Reading the interface between a minibinder and a bacterial monooxygenase

The target is a protein annotated as an antibiotic biosynthesis monooxygenase, from a Nitrospinota bacterium. Its site combines a helical surface with neighboring strands and a loop.

Target sequence: MYIVMNRFQVAEGREGEFEEIWRTRDSYLKEVDGFREFNLLRGEGGDFISHTIWESKSAFEGWVGSDAFHKAHSRASETPPDIFAGPAKVSMYDVLMTQTK

Starting binder, 94 residues: GSKLVEKLIKALKKAIEPEDKKLAEKIKKALEKKGAETPEDIAEVLRELFKDDDEVKVVQAGGFIGVPIKGKRVVWFLIDEDGEVKAFVSPKSQ

The predicted pose of the binder on its target:
């Protein structure tokens, strides 16, 4: 399994607005082969992570090259840029161990 | 000469067909003329360069930048936190 995180720094007082953007946009991820799970994570101080889980690195890369990815991101420029306090950062990890209840 | 711009152009040329390499040079010139150094600079230059494309807009979504290419395809650049660049070509949307 492969995890990709897109980390955002949201400006103070804009957290609810950022959450609503994610709540109202269609990601089309249910259409994507090898997609497993999406979580929007809220930390302290305006820290947010778009956390995705994939069956493999190839599945993630297939998504970025897909129609579903294009459709989901075609309206990203409509997000007010001043909602962010700093640049987004992308990190990617192979999953070495998983434990479930 | 931004190192990020050099990596992006290298990734683009690797991802596109040989007949589309003039597009890579057009993008290279535009980025160099503006002195683009950051992902935000790159997105702004490319957005202006392709502002008239009705089907695909240049977008930045965190570390992803999408650029329209010939045949109504999109090249997506993934720029990670270390500044490494990967390029992906998506098919035409239906």
């Amino acid at each position: 399994m492969y995890i990709v995180m897109n980390r955002f720094q949201v400006a103070e007082g804009r957290e609810g607005e950022f959450e609503e953007i994610w709540r109202t946009r269609d990601s089309y991820l249910k259409e994507v082969d090898g997609f497993r799970e999406f979580n929007l994570l809220r930390g302290e101080g305006g820290d947010f992570i778009s956390h995705t889980i994939w069956e493999s690195k190839s599945a993630f890369e297939g998504w970025v090259g897909s129609d579903a990815f294009h459709k989901a991101h075609s309206r990203a420029s409509e997000t007010p840029p001043d909602i962010f306090a700093g640049p987004a950062k992308v990190s990617m990890y192979d999953v070495l161990m998983t434990q479930t209840k | 000469g931004s190192k990020l711009v050099e990596k992006l152009i290298k990734a683009l040329k690797k991802a596109i067909e040989p007949e589309d390499k003039k597009l890579a040079e057009k993008i290279k010139k535009a980025l160099e003329k503006k002195g683009a150094e950051t992902p935000e600079d790159i997105a702004e230059v490319l957005r202006e360069l392709f502002k008239d494309d009705d089907e695909v807009k240049v977008v930045q979504a965190g570390g992803f930048i999408g650029v329209p290419i010939k045949g109504k395809r999109v090249v997506w650049f993934l720029i990670d936190e270390d500044g490494e660049v990967k390029a992906f070509v998506s098919p035409k949307s239906q």

All structures and binding effects here come from computer prediction, not laboratory measurement. Each round is compared with the baseline, the best design so far. Replaced residues belong to the binder, and the partners they touch belong to the target.

Round 1 changes tryptophan 76 to leucine and lysine 86 to threonine. Both are strand residues: Trp76 rests on the target's Phe69 and His73, while Lys86 sits near the like-charged Lys57. The pair is expected to reduce affinity sharply. No reliable binding pose emerges, perhaps because losing the broad indole ring outweighs any relief of repulsion.

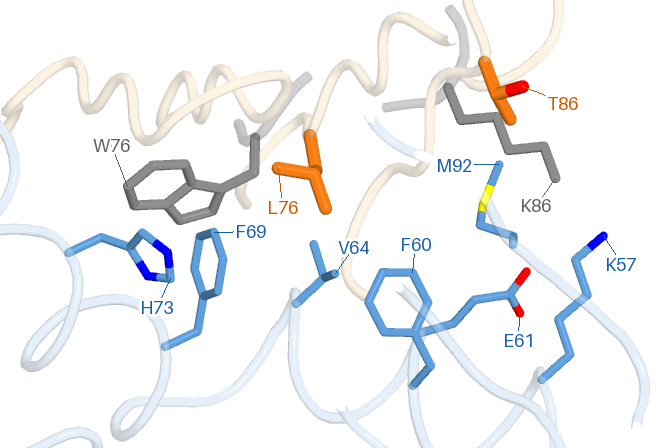
Tryptophan 76 to leucine and lysine 86 to threonine near target Lys57, Phe69 and His73, with old side chains gray, new ones orange and target residues blue. Throughout, dashed lines are the polar contacts of just the one model drawn; the discussion ignores those that don't recur across predictions.

Round 2 tries two loop replacements, valine 59 to leucine and lysine 92 to serine. Val59 grazes the target's His73, Ala76 and Ser77, and Lys92 has no lasting partner. Affinity is expected to fall. The pose becomes uncertain, leaving no contacts to explain why.

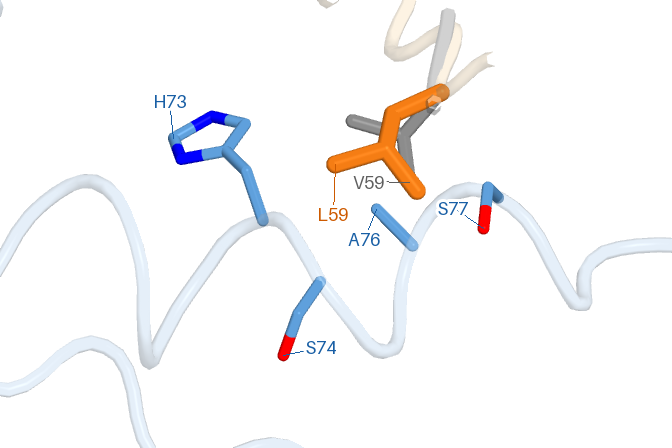
Valine 59 to leucine beside target His73, Ala76 and Ser77.

Round 3 takes phenylalanine 64 to leucine and phenylalanine 88 to glutamine. From the binder's strands, Phe64 touches target Val64 and Phe69, and Phe88 touches Glu61 and Val64. A large drop in affinity is expected. Again the model cannot settle on a pose, plausibly because too much nonpolar surface is gone.

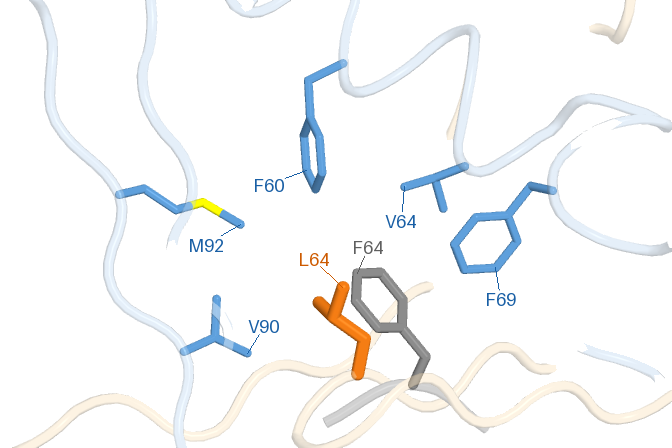
Phenylalanine 64 to leucine near target Val64 and Phe69.

Round 4 changes leucine 78 to tyrosine, at a strand position contacting target Phe60, Val90 and Met92. This is expected to enhance affinity, and it becomes the baseline. Tyr78 keeps Val90 and Met92 while the binder shifts: its Phe64 moves onto target Val90, and its Gly63 backbone hydrogen bonds to target Asn6. The flat ring may seat the binder better against the target's strands.

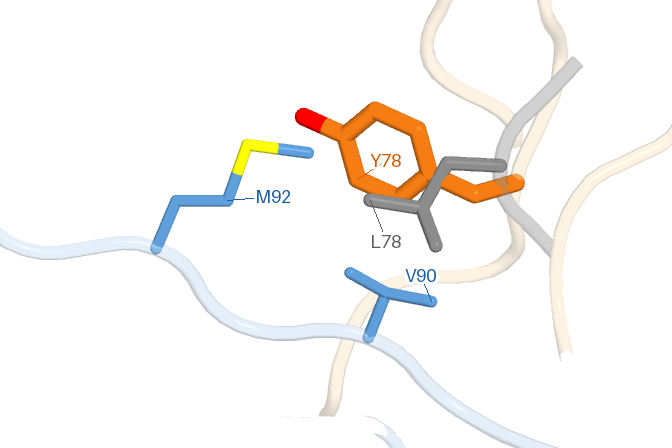
Leucine 78 to tyrosine at target Val90 and Met92, with the old binder overlaid on the new pose.

Round 5 changes arginine 47 to serine, a helix position without a regular target partner. Affinity is expected to stay about the same, so the baseline stands. Serine makes no steady contact either, which probably explains the indifference.

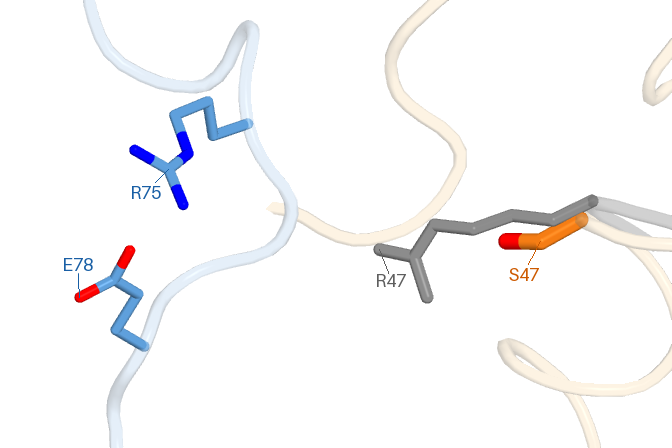
Arginine 47 to serine, with target Arg75 and Glu78.

Round 6 pairs aspartate 54 to proline with tyrosine 78 to leucine. Asp54 lies in a loop without steady contacts, and Tyr78 covers target Val90 and Met92. Together they are expected to reduce affinity greatly. Leucine regains target Phe60, but the binder's Phe64 loses Met92 and its Ile79 loses Lys89. That fits the preference for tyrosine, though proline could also strain the loop.

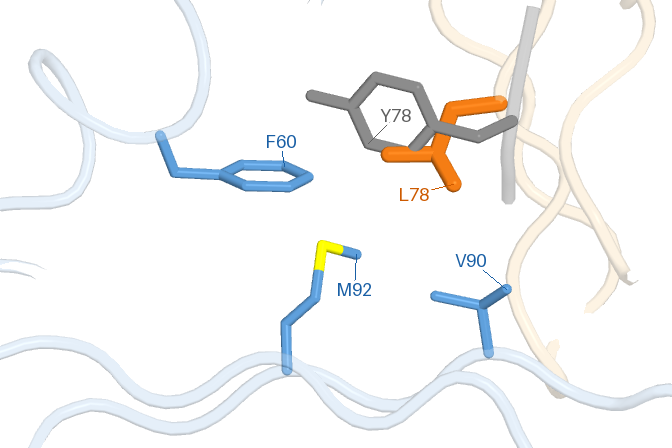
Tyrosine 78 to leucine near target Phe60, Val90 and Met92, with the old binder overlaid on the new pose.

Round 7 combines tyrosine 78 to valine with glutamate 81 to glutamine. Tyr78 lies on target Val90 and Met92, and the loop residue Glu81 forms a salt bridge with Arg7. The expected result is reduced affinity. In a shifted pose, valine reaches only Met92, and glutamine trades the salt bridge for hydrogen bonds to the Val90 and Met92 backbone. Either the smaller side chain or the lost charge could be responsible.

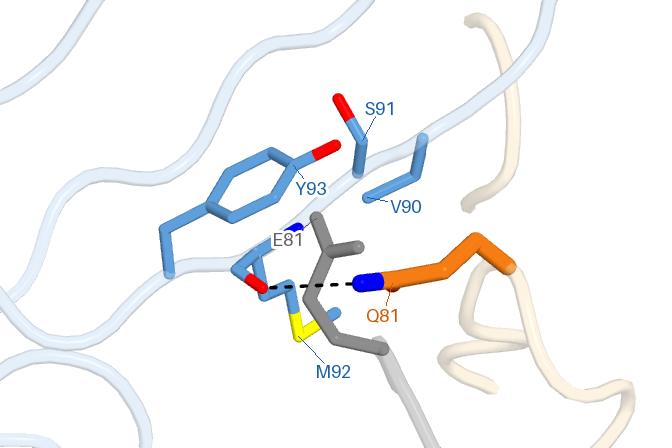
Glutamate 81 to glutamine along target Val90, Ser91 and Met92, with the old binder overlaid on the new pose.

Round 8 changes glutamate 40 to tryptophan and glutamine 60 to tyrosine. Glu40, in a helix, has no steady partner, and Gln60, in a loop, only brushes target His73. These replacements are expected to enhance affinity, and both join the baseline. Trp40 spreads over target Pro81, Phe84, Gly86 and Pro87, while Tyr60 hydrogen bonds to the Ala88 backbone. Prolines and glycine offer good surfaces for an indole, but either new residue may supply the gain.

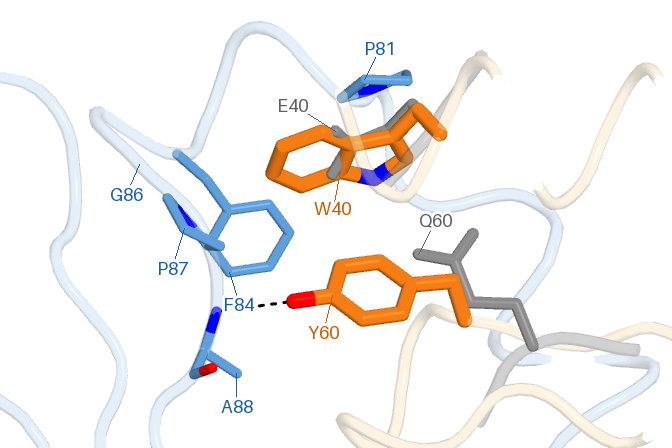
Glutamate 40 to tryptophan and glutamine 60 to tyrosine by target Pro81, Phe84, Pro87 and Ala88.

Round 9 tests proline 39 to tyrosine and phenylalanine 88 to alanine. Pro39, in the helix, meets target Pro87, and Phe88 now spans Phe60, Glu61 and Val64. Expected affinity goes down. Tyr39 finds no stable partner, Ala88 retains only Val64, and the pose moves, suggesting poorer packing at both positions.

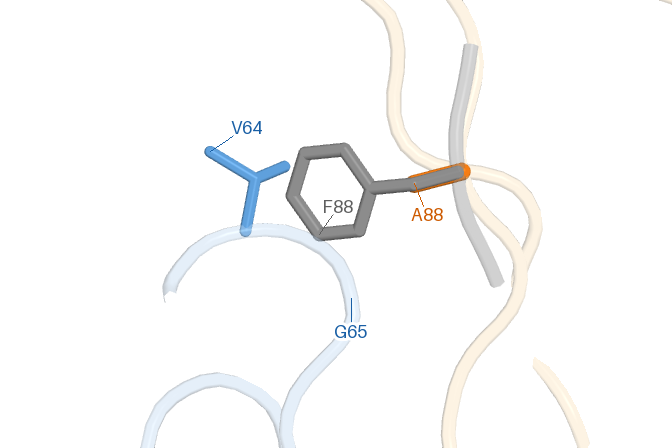
Phenylalanine 88 to alanine near target Val64 and Gly65, with the old binder overlaid on the new pose.

Round 10 makes tryptophan 40 to phenylalanine and phenylalanine 88 to lysine. Trp40 covers the target's patch from Pro81 to Pro87, and Phe88 its Phe60, Glu61 and Val64. This is expected to reduce affinity severely. The smaller ring at 40 misses Gly86 and Pro87, and the new lysine lands near target Lys57. Lost coverage and repulsion probably add up.

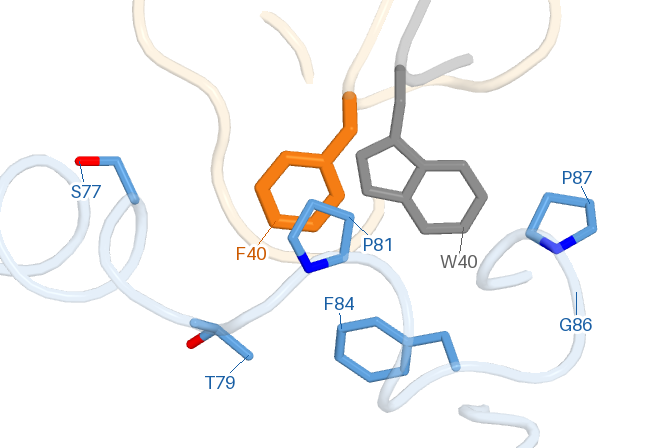
Tryptophan 40 to phenylalanine against target Pro81, Phe84, Gly86 and Pro87.

Round 11 introduces tyrosine 60 to phenylalanine and isoleucine 79 to phenylalanine. Tyr60 bonds to the target's Ala88 backbone, while the strand residue Ile79 touches Pro87 and Lys89 and pairs backbones with Val90. Lower affinity is expected. Without the hydroxyl, position 60 loses its bond, and Phe79 gives up Lys89. Either loss could account for the decline.

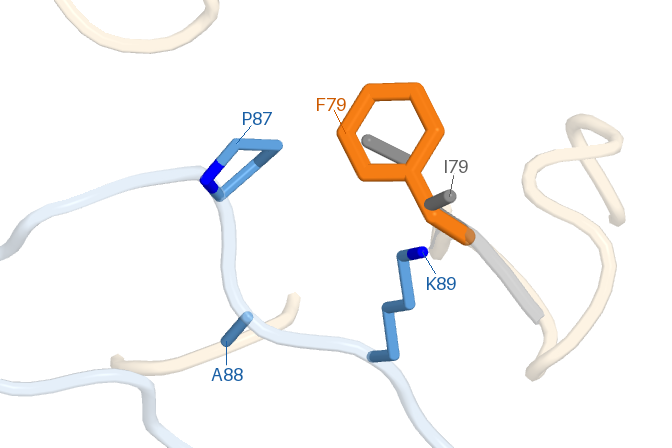
Isoleucine 79 to phenylalanine beside target Pro87, Ala88 and Lys89.

Round 12 joins arginine 47 to serine with glutamate 55 to glutamine, in a loop. Neither old residue holds a target contact. The combination is expected to enhance affinity and becomes the baseline. Gln55 merely skims target His70, but the binder's Val59 and Ala61 gain Ser77, and the Ala61 backbone bonds to His73. Since serine alone was neutral on an earlier baseline, glutamine may be helping the loop settle, though its own contact explains little.

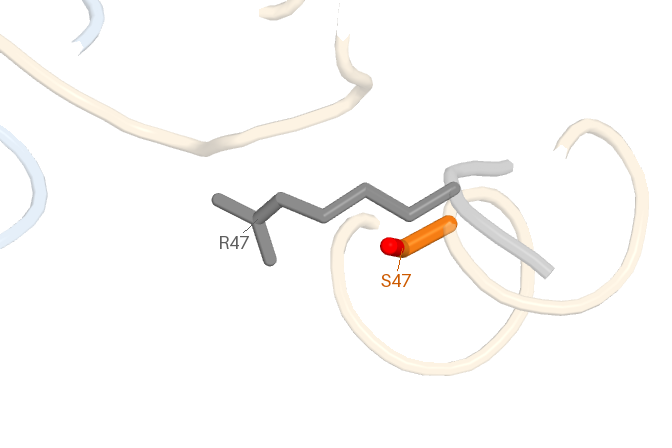
Arginine 47 to serine, with no target residue near enough to draw.

Round 13 changes tyrosine 60 to phenylalanine and aspartate 80 to glutamate. Tyr60 holds its bond to target Ala88, and Asp80, on a strand, lightly touches Lys89 and Val90. Affinity is expected to drop steeply. Glu80 remains just as peripheral, but the Ala88 bond disappears and the pose shifts, taking the binder's Trp40 off Gly86 and Pro87. The missing hydroxyl is the likelier cause, although it is not tested alone.

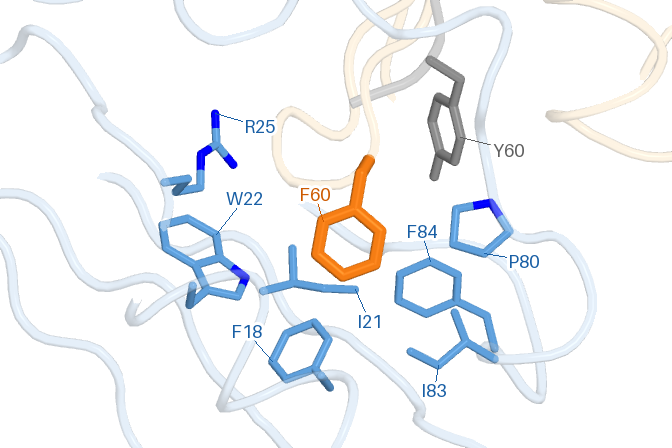
Tyrosine 60 to phenylalanine near target Trp22, Ile83 and Phe84, with the old binder overlaid on the new pose.

Round 14 tries isoleucine 79 to phenylalanine and glutamate 81 to serine, where the old residues engage target Pro87, Lys89, Val90 and Arg7. Much weaker affinity is expected. Phe79 again loses Lys89, and the short, neutral serine forms no salt bridge with Arg7, so both may contribute.

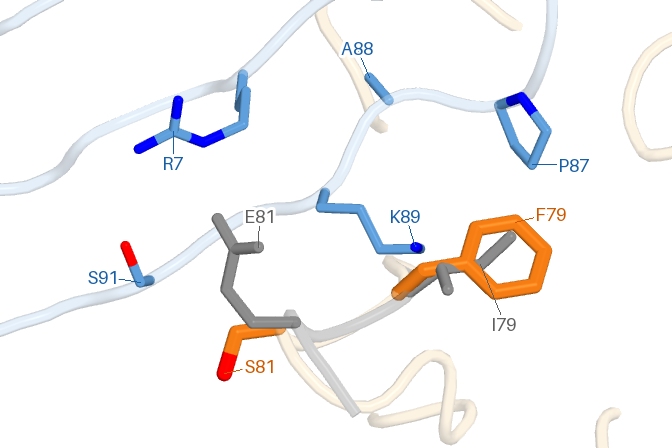
Isoleucine 79 to phenylalanine and glutamate 81 to serine near target Arg7, Pro87 and Lys89.

Round 15 applies tryptophan 40 to glutamate and tyrosine 78 to leucine. Trp40 lies across the target's proline-rich patch, and Tyr78 on Val90 and Met92. These reversions are expected to reduce affinity substantially. Glutamate hardly reaches Pro87, leucine picks up Phe60 again, and the binder shifts. A charged side chain is probably a poor substitute on that nonpolar patch.

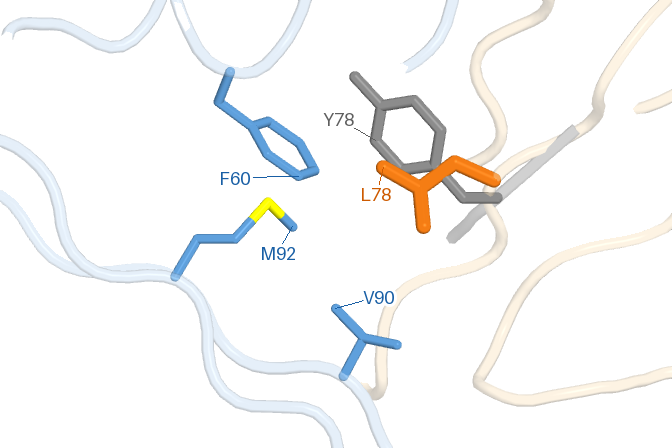
Tyrosine 78 to leucine by target Phe60, Val90 and Met92, with the old binder overlaid on the new pose.

Round 16 changes isoleucine 79 to valine, trimming the side chain that meets target Pro87 and Lys89. On its own, this is expected to reduce affinity drastically. Valine keeps Lys89 and the backbone bond to Val90 but loses Pro87, and the binder's Ala61 loses its bond to His73. Isoleucine seems to have the shape to bridge both partners, whereas valine and phenylalanine each keep just one.

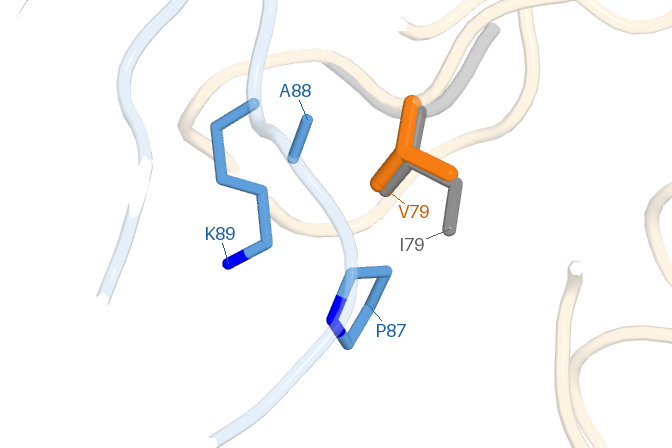
Isoleucine 79 to valine beside target Pro87 and Lys89.

Round 17 combines proline 39 to tryptophan with alanine 61 to valine. Pro39 touches target Pro87, and the loop residue Ala61 nestles against His73, Ala76 and Ser77. A reduction in affinity is expected. Trp39 keeps Pro87, but Val61 moves to target Phe8 and Trp22, and the binder's Tyr60 loses its Ala88 bond. The extra bulk may displace the loop.

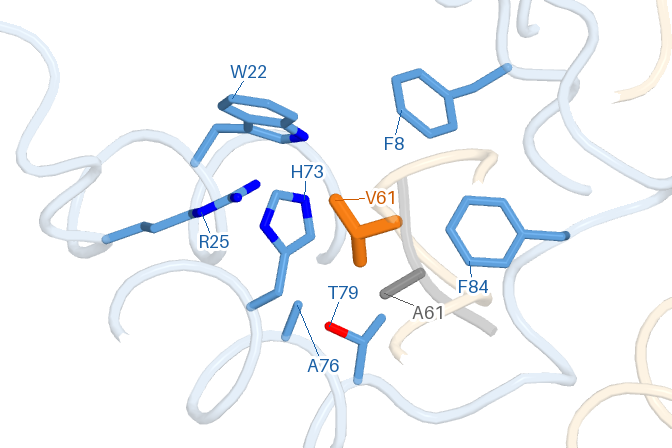
Alanine 61 to valine among target Phe8, Trp22, His73 and Ala76.

The best design is the round 12 baseline, carrying Trp40, Ser47, Gln55, Tyr60 and Tyr78. Its interface is confidently modelled, and its expected affinity is far above that of the starting binder.

Final sequence: GSKLVEKLIKALKKAIEPEDKKLAEKIKKALEKKGAETPWDIAEVLSELFKDDDQVKVVYAGGFIGVPIKGKRVVWFYIDEDGEVKAFVSPKSQ

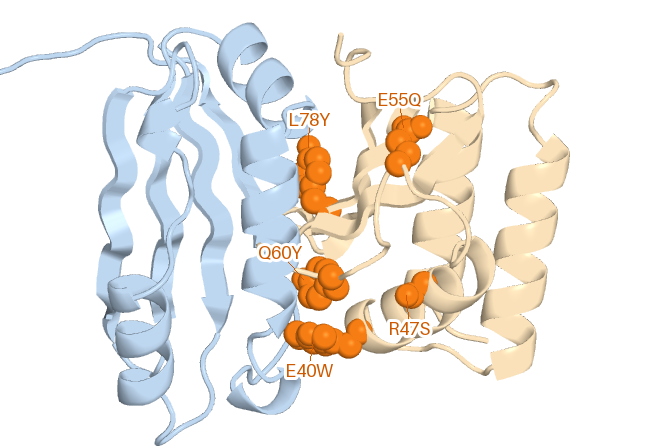
The final complex, with the target pale blue, the binder pale orange and side chains that differ from the start as orange spheres.

The predictions favor a binder that grips the target's strand with Tyr78 on Val90 and Met92, and Ile79 across Pro87 and Lys89. These two positions have the clearest evidence. Paired replacements also point to a large aromatic, Trp40, on the proline-rich patch, the Tyr60 hydroxyl for the Ala88 backbone, acidic Glu81 for Arg7, and small Ala61 against the target's helix. The binder's Phe64, Trp76 and Phe88 appear to supply useful aromatic packing, and neutral Gln55 may help indirectly. The predictions argue against shrinking these rings, resizing Ile79, crowding the loop at position 61, or putting lysine at position 88 near the target's Lys57.